Scientist: The target is a four helix bundle protein from Veillonellaceae, with this sequence: MDHKDLIVWQKAILLTQVIYSLTKQFPRDEVFGLTNQIRRAVISVPSNIAEGFNRGSDKEFIYFLKVAKGSAAEVETQLIISKKLNYINDDDVKPALDLYNEIVRMLGTLIIKIEKKLERKADL

The starting minibinder is: SKRRKELLKAILKELKKSLEEVKKQLKAVKKLYEFAKAIMESGSSPSGERTVEILREILVLLASEYKSLKRQIDKVEFELDLA

Backbone model:
Amino acid sequence: MDHKDLIVWQKAILLTQVIYSLTKQFPRDEVFGLTNQIRRAVISVPSNIAEGFNRGSDKEFIYFLKVAKGSAAEVETQLIISKKLNYINDDDVKPALDLYNEIVRMLGTLIIKIEKKLERKADL
Amino acid sequence: SKRRKELLKAILKELKKSLEEVKKQLKAVKKLYEFAKAIMESGSSPSGERTVEILREILVLLASEYKSLKRQIDKVEFELDLA
Repeated sequence: MDHKDLIVWQKAILLTQVIYSLTKQFPRDEVFGLTNQIRRAVISVPSNIAEGFNRGSDKEFIYFLKVAKGSAAEVETQLIISKKLNYINDDDVKPALDLYNEIVRMLGTLIIKIEKKLERKADL
Repeated sequence: SKRRKELLKAILKELKKSLEEVKKQLKAVKKLYEFAKAIMESGSSPSGERTVEILREILVLLASEYKSLKRQIDKVEFELDLA
């Protein structure tokens, strides 16, 4: 297990906790809509990181990290919508967005590192 | 009446859809919980314990939602049998 993979995965779990807490205050008529959608998206972030790690190949790891990054972008969009709908305020949203930005930066860096590793192997 | 019966059927459909979504979330979080436990036991730090506890709390929340949905489904099915 790579120590850096553990850090981004742990931050994704923390984001999951934050989202589940925030969505408790969403209106009941969103239970089948926005609440469920954002919870599904945020769970996918750490789930895909772990899946990519367990597959054991660099090519598959990149694939699942990119899926995780896409799921994180979905969470960001749904937080913005939730704020525009006044379900949450700026103070609620900021910690979640800060975690999102940190996670996306770490995922992006990791993806580029592994892509460069694969490019060197392909040249041999 | 026919109108009440159709309303109950619509409510039941949405409840069952929600139950399936909660089941999917439970399955995903259980996998994360087991992964977190394995990491903690193999060389854990204080942050490993926090991660496991976060996931346990989410599992408790989802289990409660599952039970609530099952109760609502049972109630609507009973009312539908009476309609």

Colleague: Every structure and outcome here is a computed prediction, not a measurement.

Scientist: The binder's Glu21 rests against target Asn36 and forms a salt bridge with target Arg40. What's the binding verdict on Glu21→Arg?

Colleague: Unfavorable: predicted binding is much weaker, and the binder can't be placed reliably. Reversing the charge probably turns attraction to Arg40 into repulsion.

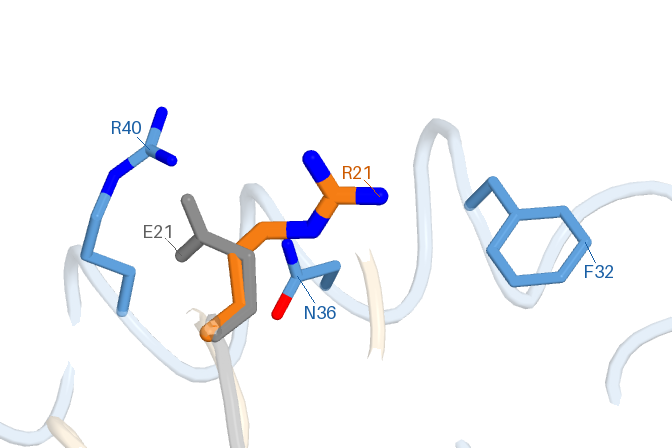
Glu21→Arg is overlaid on the earlier pose, with the old side chain gray, the new one orange, and target Phe32, Asn36 and Arg40 blue. The close-ups each come from a single predicted structure, whose polar contacts are dashed; the text follows the consensus of the predictions, so the two can differ.

Scientist: Binder Ser18 touches target Phe32. Does the Ser18→His design hold on more tightly?

Colleague: Seemingly not; its predicted grip stays similar. Histidine keeps that contact and reaches target Val31 and Asn36, while binder Phe35 picks up target Met1. Extra contacts needn't bring a benefit, and the starting design remains the current lead.

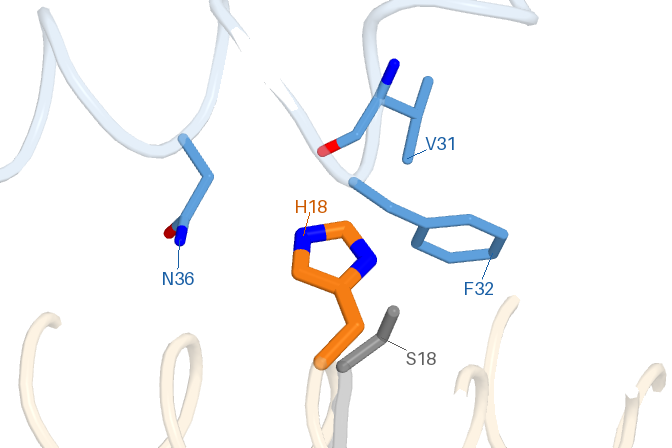
Ser18→His is shown with target Val31, Phe32 and Asn36.

Scientist: Now combine Ser18→His with Glu21→Asn and Thr51→Ser, where the threonine lies against target Trp9 and Ile13. Might this design bind more poorly?

Colleague: Yes, much poorer binding is expected, with no trustworthy pose. Losing the salt bridge to target Arg40 is a plausible cause, though this design doesn't isolate it.

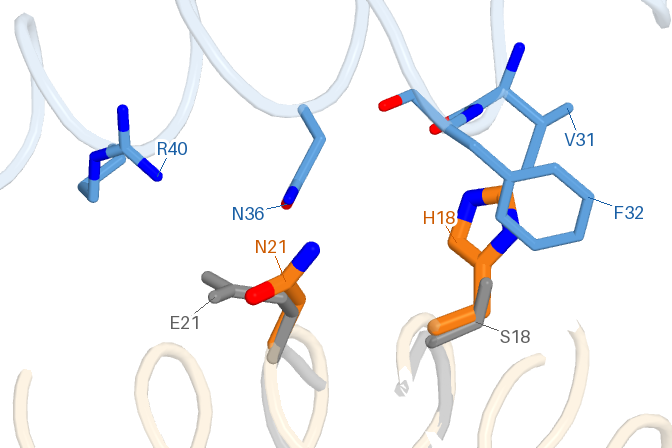
Ser18→His and Glu21→Asn are overlaid on the earlier pose beside target Val31, Phe32, Asn36 and Arg40.

Scientist: Is it true that Glu21→Asn alone, replacing the partner of target Arg40, would leave binding unaffected?

Colleague: No, predicted binding drops sharply, and the pose is again uncertain. Asparagine can form hydrogen bonds, but it is shorter and neutral. Since both it and arginine fare badly, the glutamate's negative charge probably matters.

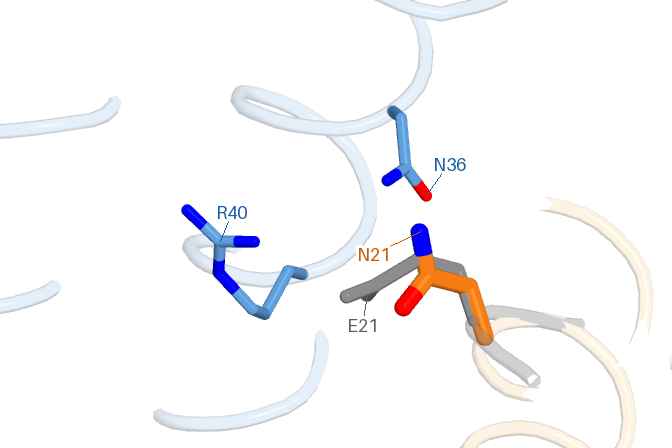
Glu21→Asn is overlaid on the earlier pose near target Asn36 and Arg40.

Scientist: Gly48, in the binder's second helix, only grazes target Gln10. Is binding with Gly48→Leu stronger or weaker?

Colleague: Stronger, by prediction, so this becomes the current lead. Leucine settles against target Leu6 and Gln10, and binder Phe35 gains target Met1. The side chain probably covers surface that glycine leaves open, and it may also steady the helix.

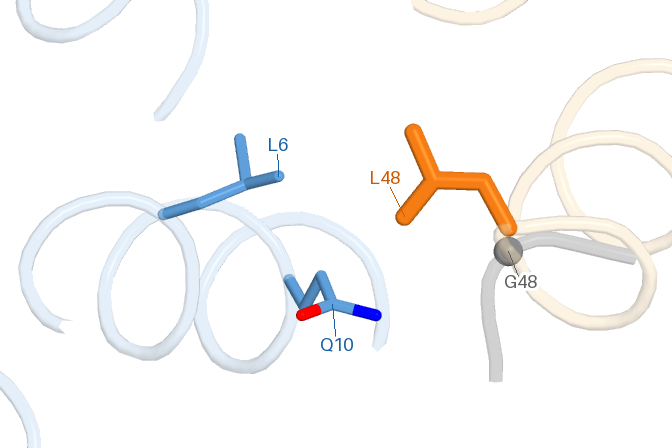
Gly48→Leu is shown with target Leu6 and Gln10.

Scientist: Binder Leu55 touches target Ile13, Ile58 meets target Thr16 and Tyr20, and Glu65 pairs with target Arg39. Assume Leu55→Phe, Ile58→Leu and Glu65→His are introduced. Is binding predicted to drop?

Colleague: Yes, it's predicted to drop steeply. Phe55 adds target Trp9, Leu58 keeps only target Tyr20, and His65 trades the salt bridge for contact with target Val31. The lost charge pair or a poorer fit could be responsible.

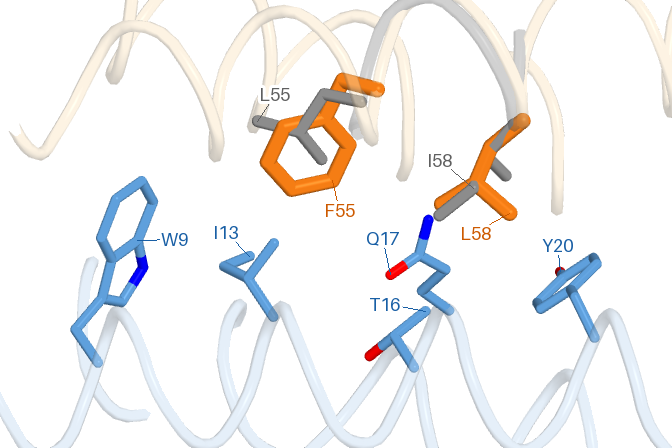
Ile58→Leu and Leu55→Phe appear with target Trp9, Ile13, Thr16, Gln17 and Tyr20.

Scientist: What's the verdict on Glu21→Asn and Ile58→Leu together with Ser47→Ala, whose serine just brushes target Gln10?

Colleague: Unfavorable: far weaker predicted binding, without a dependable pose. Glu21→Asn is damaging enough alone to be the likely explanation, so this says little about the other mutations.

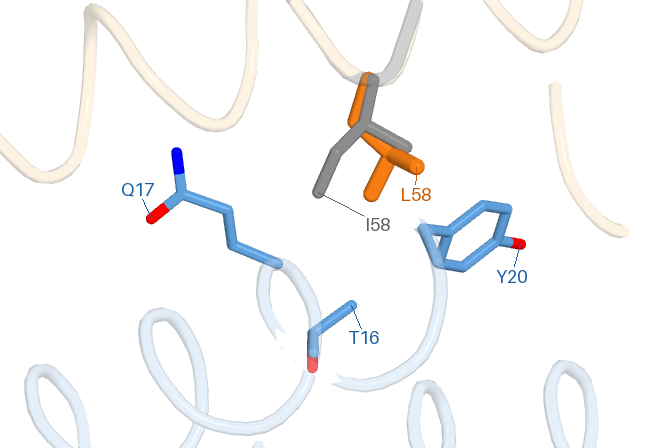
Ile58→Leu is overlaid on the earlier pose with target Thr16, Gln17 and Tyr20.

Scientist: Binder Leu32 nestles among target Trp9, Ile13, Pro46 and Ser47. Binder Thr51 shares the first two, and Gln72 skims target Arg28. Does a design with Leu32→Ile, Thr51→Phe and Gln72→Trp hold on more tightly?

Colleague: Seemingly not; its modelled grip loosens greatly, and no clear placement emerges. Altered branching or added bulk may crowd the patch around target Trp9, but no single mutation can be blamed.

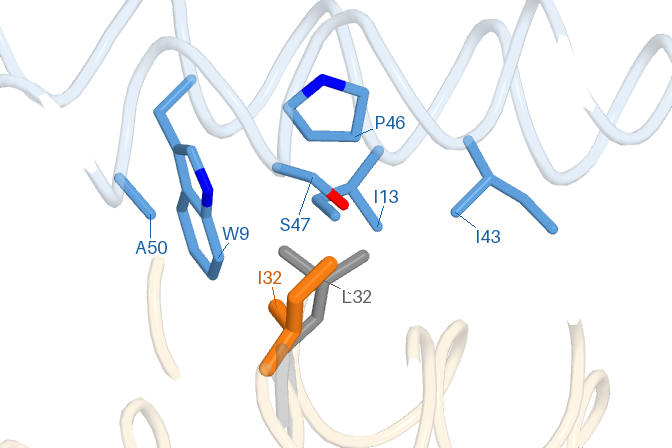
Leu32→Ile is overlaid on the earlier pose among target Trp9, Ile13, Ile43, Pro46, Ser47 and Ala50.

Scientist: Binder Glu14 has no steady partner, Ser47 brushes target Gln10, and Thr51 touches target Trp9 and Ile13. Might Glu14→Lys, Ser47→Ala and Thr51→Ser make binding poorer?

Colleague: No; this design is expected to bind better and becomes the current lead. Lys14 lies against target Phe32, while Ala47 and Ser51 keep the old partners. Binder Leu32, Phe35 and Leu48 lose target Ile13, Met1 and Leu6, respectively. Lysine's long, positively tipped chain may suit the aromatic ring, though the gain belongs to the mutations jointly.

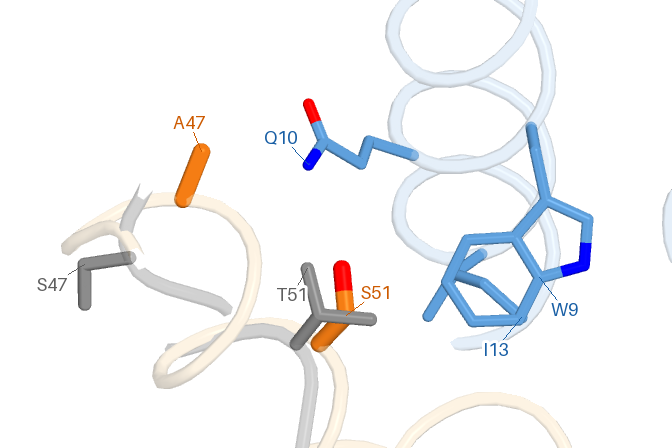
Thr51→Ser and Ser47→Ala appear with target Trp9, Gln10 and Ile13.

Scientist: Binder Ala36 sits against target Trp9. Would Ala36→Met leave binding unaffected?

Colleague: No, computed binding falls a long way. Methionine still touches Trp9, and binder Glu57 gains a hydrogen bond to target Gln17. However, binder Ser51 loses target Trp9 and Ile13, and binder Leu15 loses target Phe32. The larger side chain probably wedges apart a close fit.

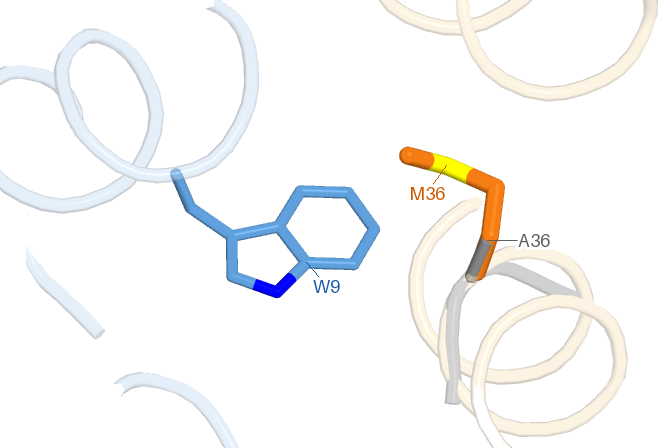
Ala36→Met is shown beside target Trp9.

Scientist: Binder Glu20 makes no lasting target contact. Pick the word for binding with Glu20→Ala: stronger or weaker?

Colleague: Neither; it's predicted to be about equal, so the current lead stays. Alanine finds no partner either, and although binder Leu15 loses target Phe32, this glutamate seems dispensable.

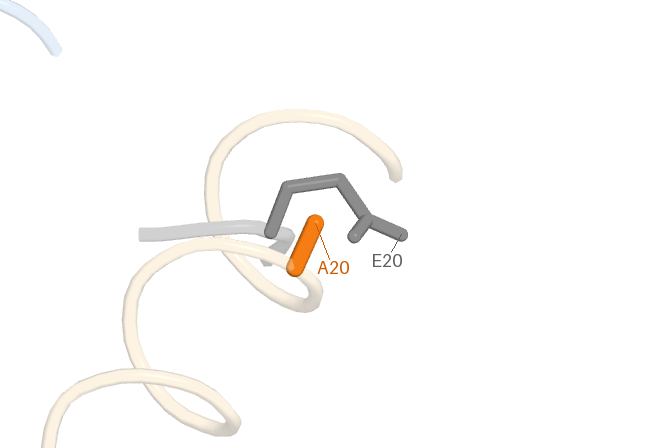
Glu20→Ala is shown with no target residue close enough to draw.

Scientist: Assume Glu65→Leu replaces the binder's salt bridge partner for target Arg39. Is binding predicted to drop?

Colleague: Yes, the predicted drop is large. Leucine makes no steady contact and the pose shifts, with binder Leu32 leaving target Ser47 and binder Leu61 leaving target Lys24. The charge pair likely helps hold the binder in register, which a hydrocarbon side chain can't do here.

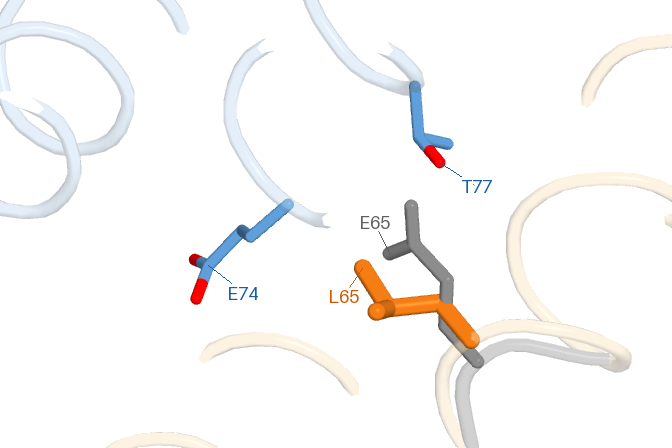
Glu65→Leu is shown with the old binder overlaid on the new pose, alongside target Glu74 and Thr77.

Scientist: Binder Gln25 hydrogen bonds to target Tyr20 and Asn36 and touches target Ile43. Ser51 meets target Trp9 and Ile13, and Ile54 covers target Ile13, Leu14 and Gln17. What's the verdict on Gln25→Asn, Ser51→Tyr and Ile54→Ala?

Colleague: Unfavorable: much weaker binding is predicted, and the pose is unresolved. Asparagine may fall short of the hydrogen bonds, tyrosine may crowd, and alanine may leave a gap, but these effects can't be separated.

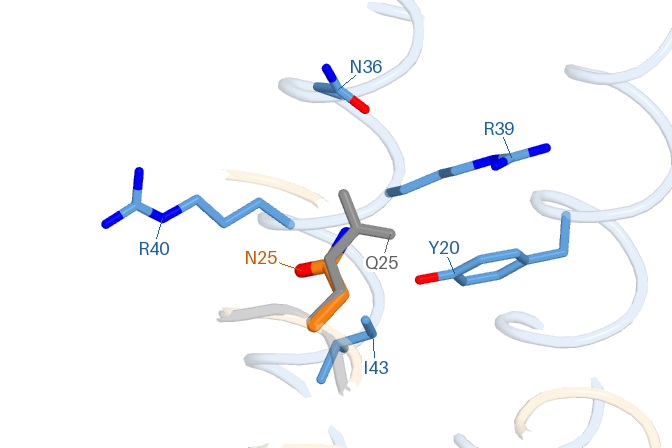
Gln25→Asn is overlaid on the earlier pose with target Tyr20, Asn36, Arg39, Arg40 and Ile43.

Scientist: Binder Ile11, Ser42 and Gln72 have no stable target contacts in the current lead. Do Ile11→Tyr, Ser42→Lys and Gln72→Glu tighten its hold?

Colleague: Seemingly yes: predicted binding improves, making this the current lead. Tyr11 reaches target Phe32 and binder Phe35 regains target Met1, while Lys42 and Glu72 have no steady partners. Contact between the aromatic rings is a plausible reason, although the new charges could contribute indirectly.

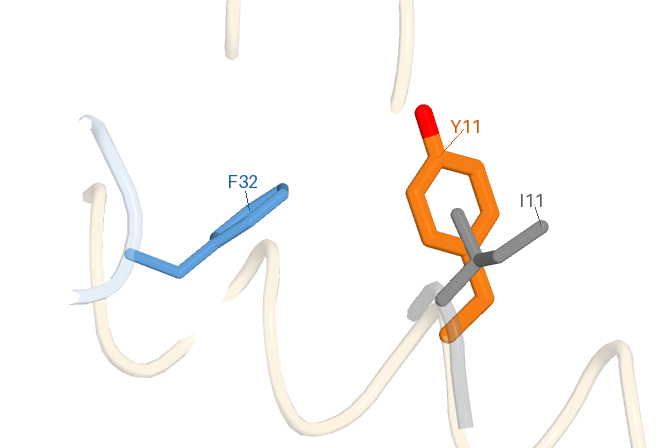
Ile11→Tyr is shown beside target Phe32.

Scientist: Binder Glu41 also lacks a regular partner on the target. Might Glu41→Ala make binding poorer?

Colleague: No; similar binding is expected, and the mutation isn't kept. Alanine doesn't engage the target either, which probably explains the indifference.

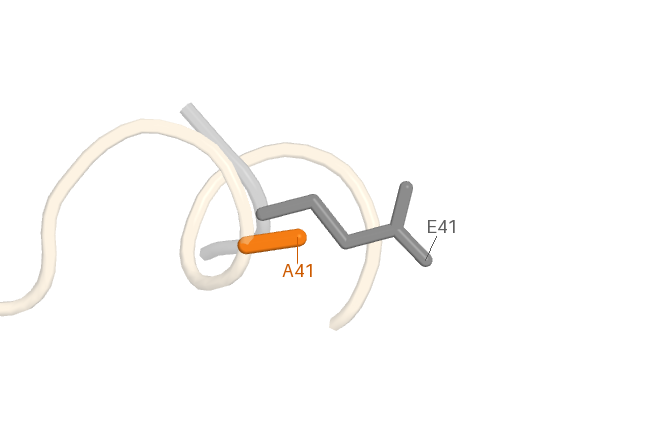
Glu41→Ala is shown with no target residue within drawing range.

Scientist: Binder Lys31 forms a salt bridge with target Glu51, Ala47 grazes target Gln10, and Leu55 rests on target Ile13. Is it true that Lys31→His, Ala47→Asn and Leu55→Arg would leave binding unaffected?

Colleague: No, modelled binding falls sharply, with no credible pose. Mostly neutral histidine would weaken the charge pair, and arginine would bring charge to a nonpolar patch. Either could contribute.

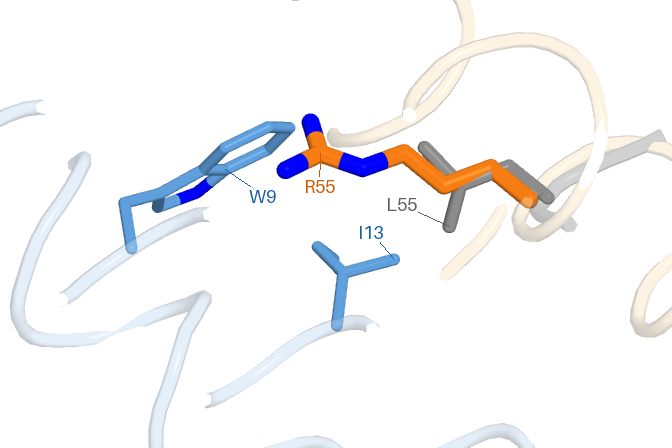
Leu55→Arg is overlaid on the earlier pose near target Trp9 and Ile13.

Scientist: Binder Lys14 touches target Phe32, Leu61 meets target Tyr20 and Lys24, and Leu62 shares that tyrosine. With Lys14→Phe, Leu61→Ala and Leu62→Pro, is binding stronger or weaker?

Colleague: Weaker, by prediction. Phe14 keeps target Phe32, but Ala61 only skims target Arg39, and Pro62 hardly reaches target Tyr20. Binder Glu21 loses its salt bridge, Gln25 its hydrogen bond to target Asn36, and Leu15 its contact with target Phe32. New contacts from binder Gln25 to target Tyr20 and binder Glu57 to target Gln17 apparently don't compensate. Removing the leucines probably uncovers the tyrosine, and proline may distort the helix.

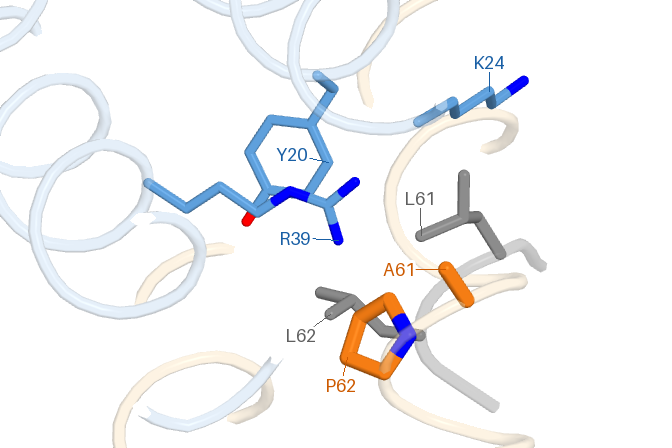
Leu61→Ala and Leu62→Pro appear with target Tyr20, Lys24 and Arg39.

Scientist: Binder Lys14 lies on target Phe32, Leu48 now just brushes target Trp9 and Gln10, and Ile54 covers target Ile13, Leu14 and Gln17. Assume Lys14→Val, Leu48→Asn and Ile54→Phe are introduced. Is binding predicted to drop?

Colleague: Yes, it's predicted to drop heavily. Val14 loses contact, Asn48 hydrogen bonds to target Gln10, and Phe54 lies against target Thr16, Gln17 and Tyr20. Binder Leu32 and Ile39 gain target Ile13 and Trp9, respectively, but binder Leu15 and Ser51 lose target Phe32 and Ile13, and binder Gln25 loses its hydrogen bond to target Tyr20. The bulky ring may disturb the fit, though its effect isn't isolated.

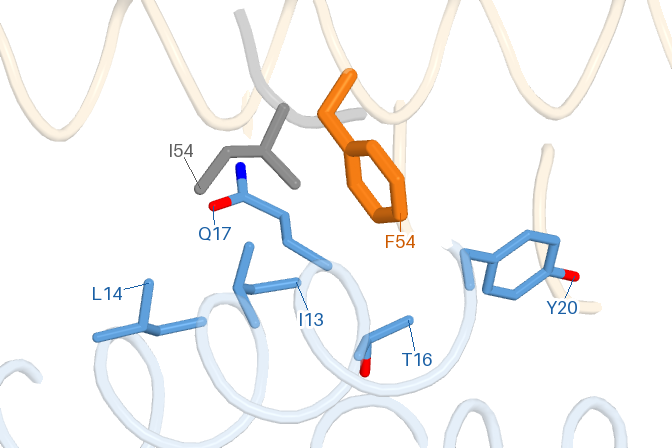
Ile54→Phe is shown with target Ile13, Leu14, Thr16, Gln17 and Tyr20.

Scientist: Which design is best overall?

Colleague: The one carrying Ile11→Tyr, Glu14→Lys, Ser42→Lys, Ser47→Ala, Gly48→Leu, Thr51→Ser and Gln72→Glu. It is predicted to bind far better than the start, with a confidently modelled interface. Its sequence is: SKRRKELLKAYLKKLKKSLEEVKKQLKAVKKLYEFAKAIMEKGSSPALERSVEILREILVLLASEYKSLKREIDKVEFELDLA

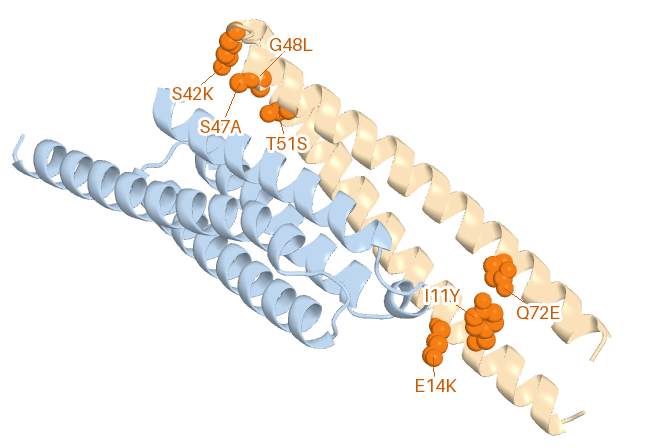
The final complex shows the target in pale blue and the binder in pale orange, with side chains that differ from the start as orange spheres.

Scientist: What does this target want from a binder?

Colleague: The predictions favor glutamates at binder positions 21 and 65, facing target Arg40 and Arg39, and a small residue at 36, against target Trp9. They also prefer leucine to glycine at 48. Single mutations support each of these.

The rest is inferred from contacts and combined mutations. Nonpolar binder residues Leu32, Phe35, Ile54, Leu55, Ile58, Leu61 and Leu62 cover the surface around target Trp9, Ile13 and Tyr20. Binder Gln25 supplies hydrogen bonds, Lys31 pairs with target Glu51, and a small side chain suits position 51. Binder Tyr11 and Lys14 extend the interface around target Phe32.

The predictions argue against removing the acidic anchors, adding bulk beside target Trp9 and, less certainly, putting charge or proline into the nonpolar face. They favor keeping the close central fit while adding contact at its edges.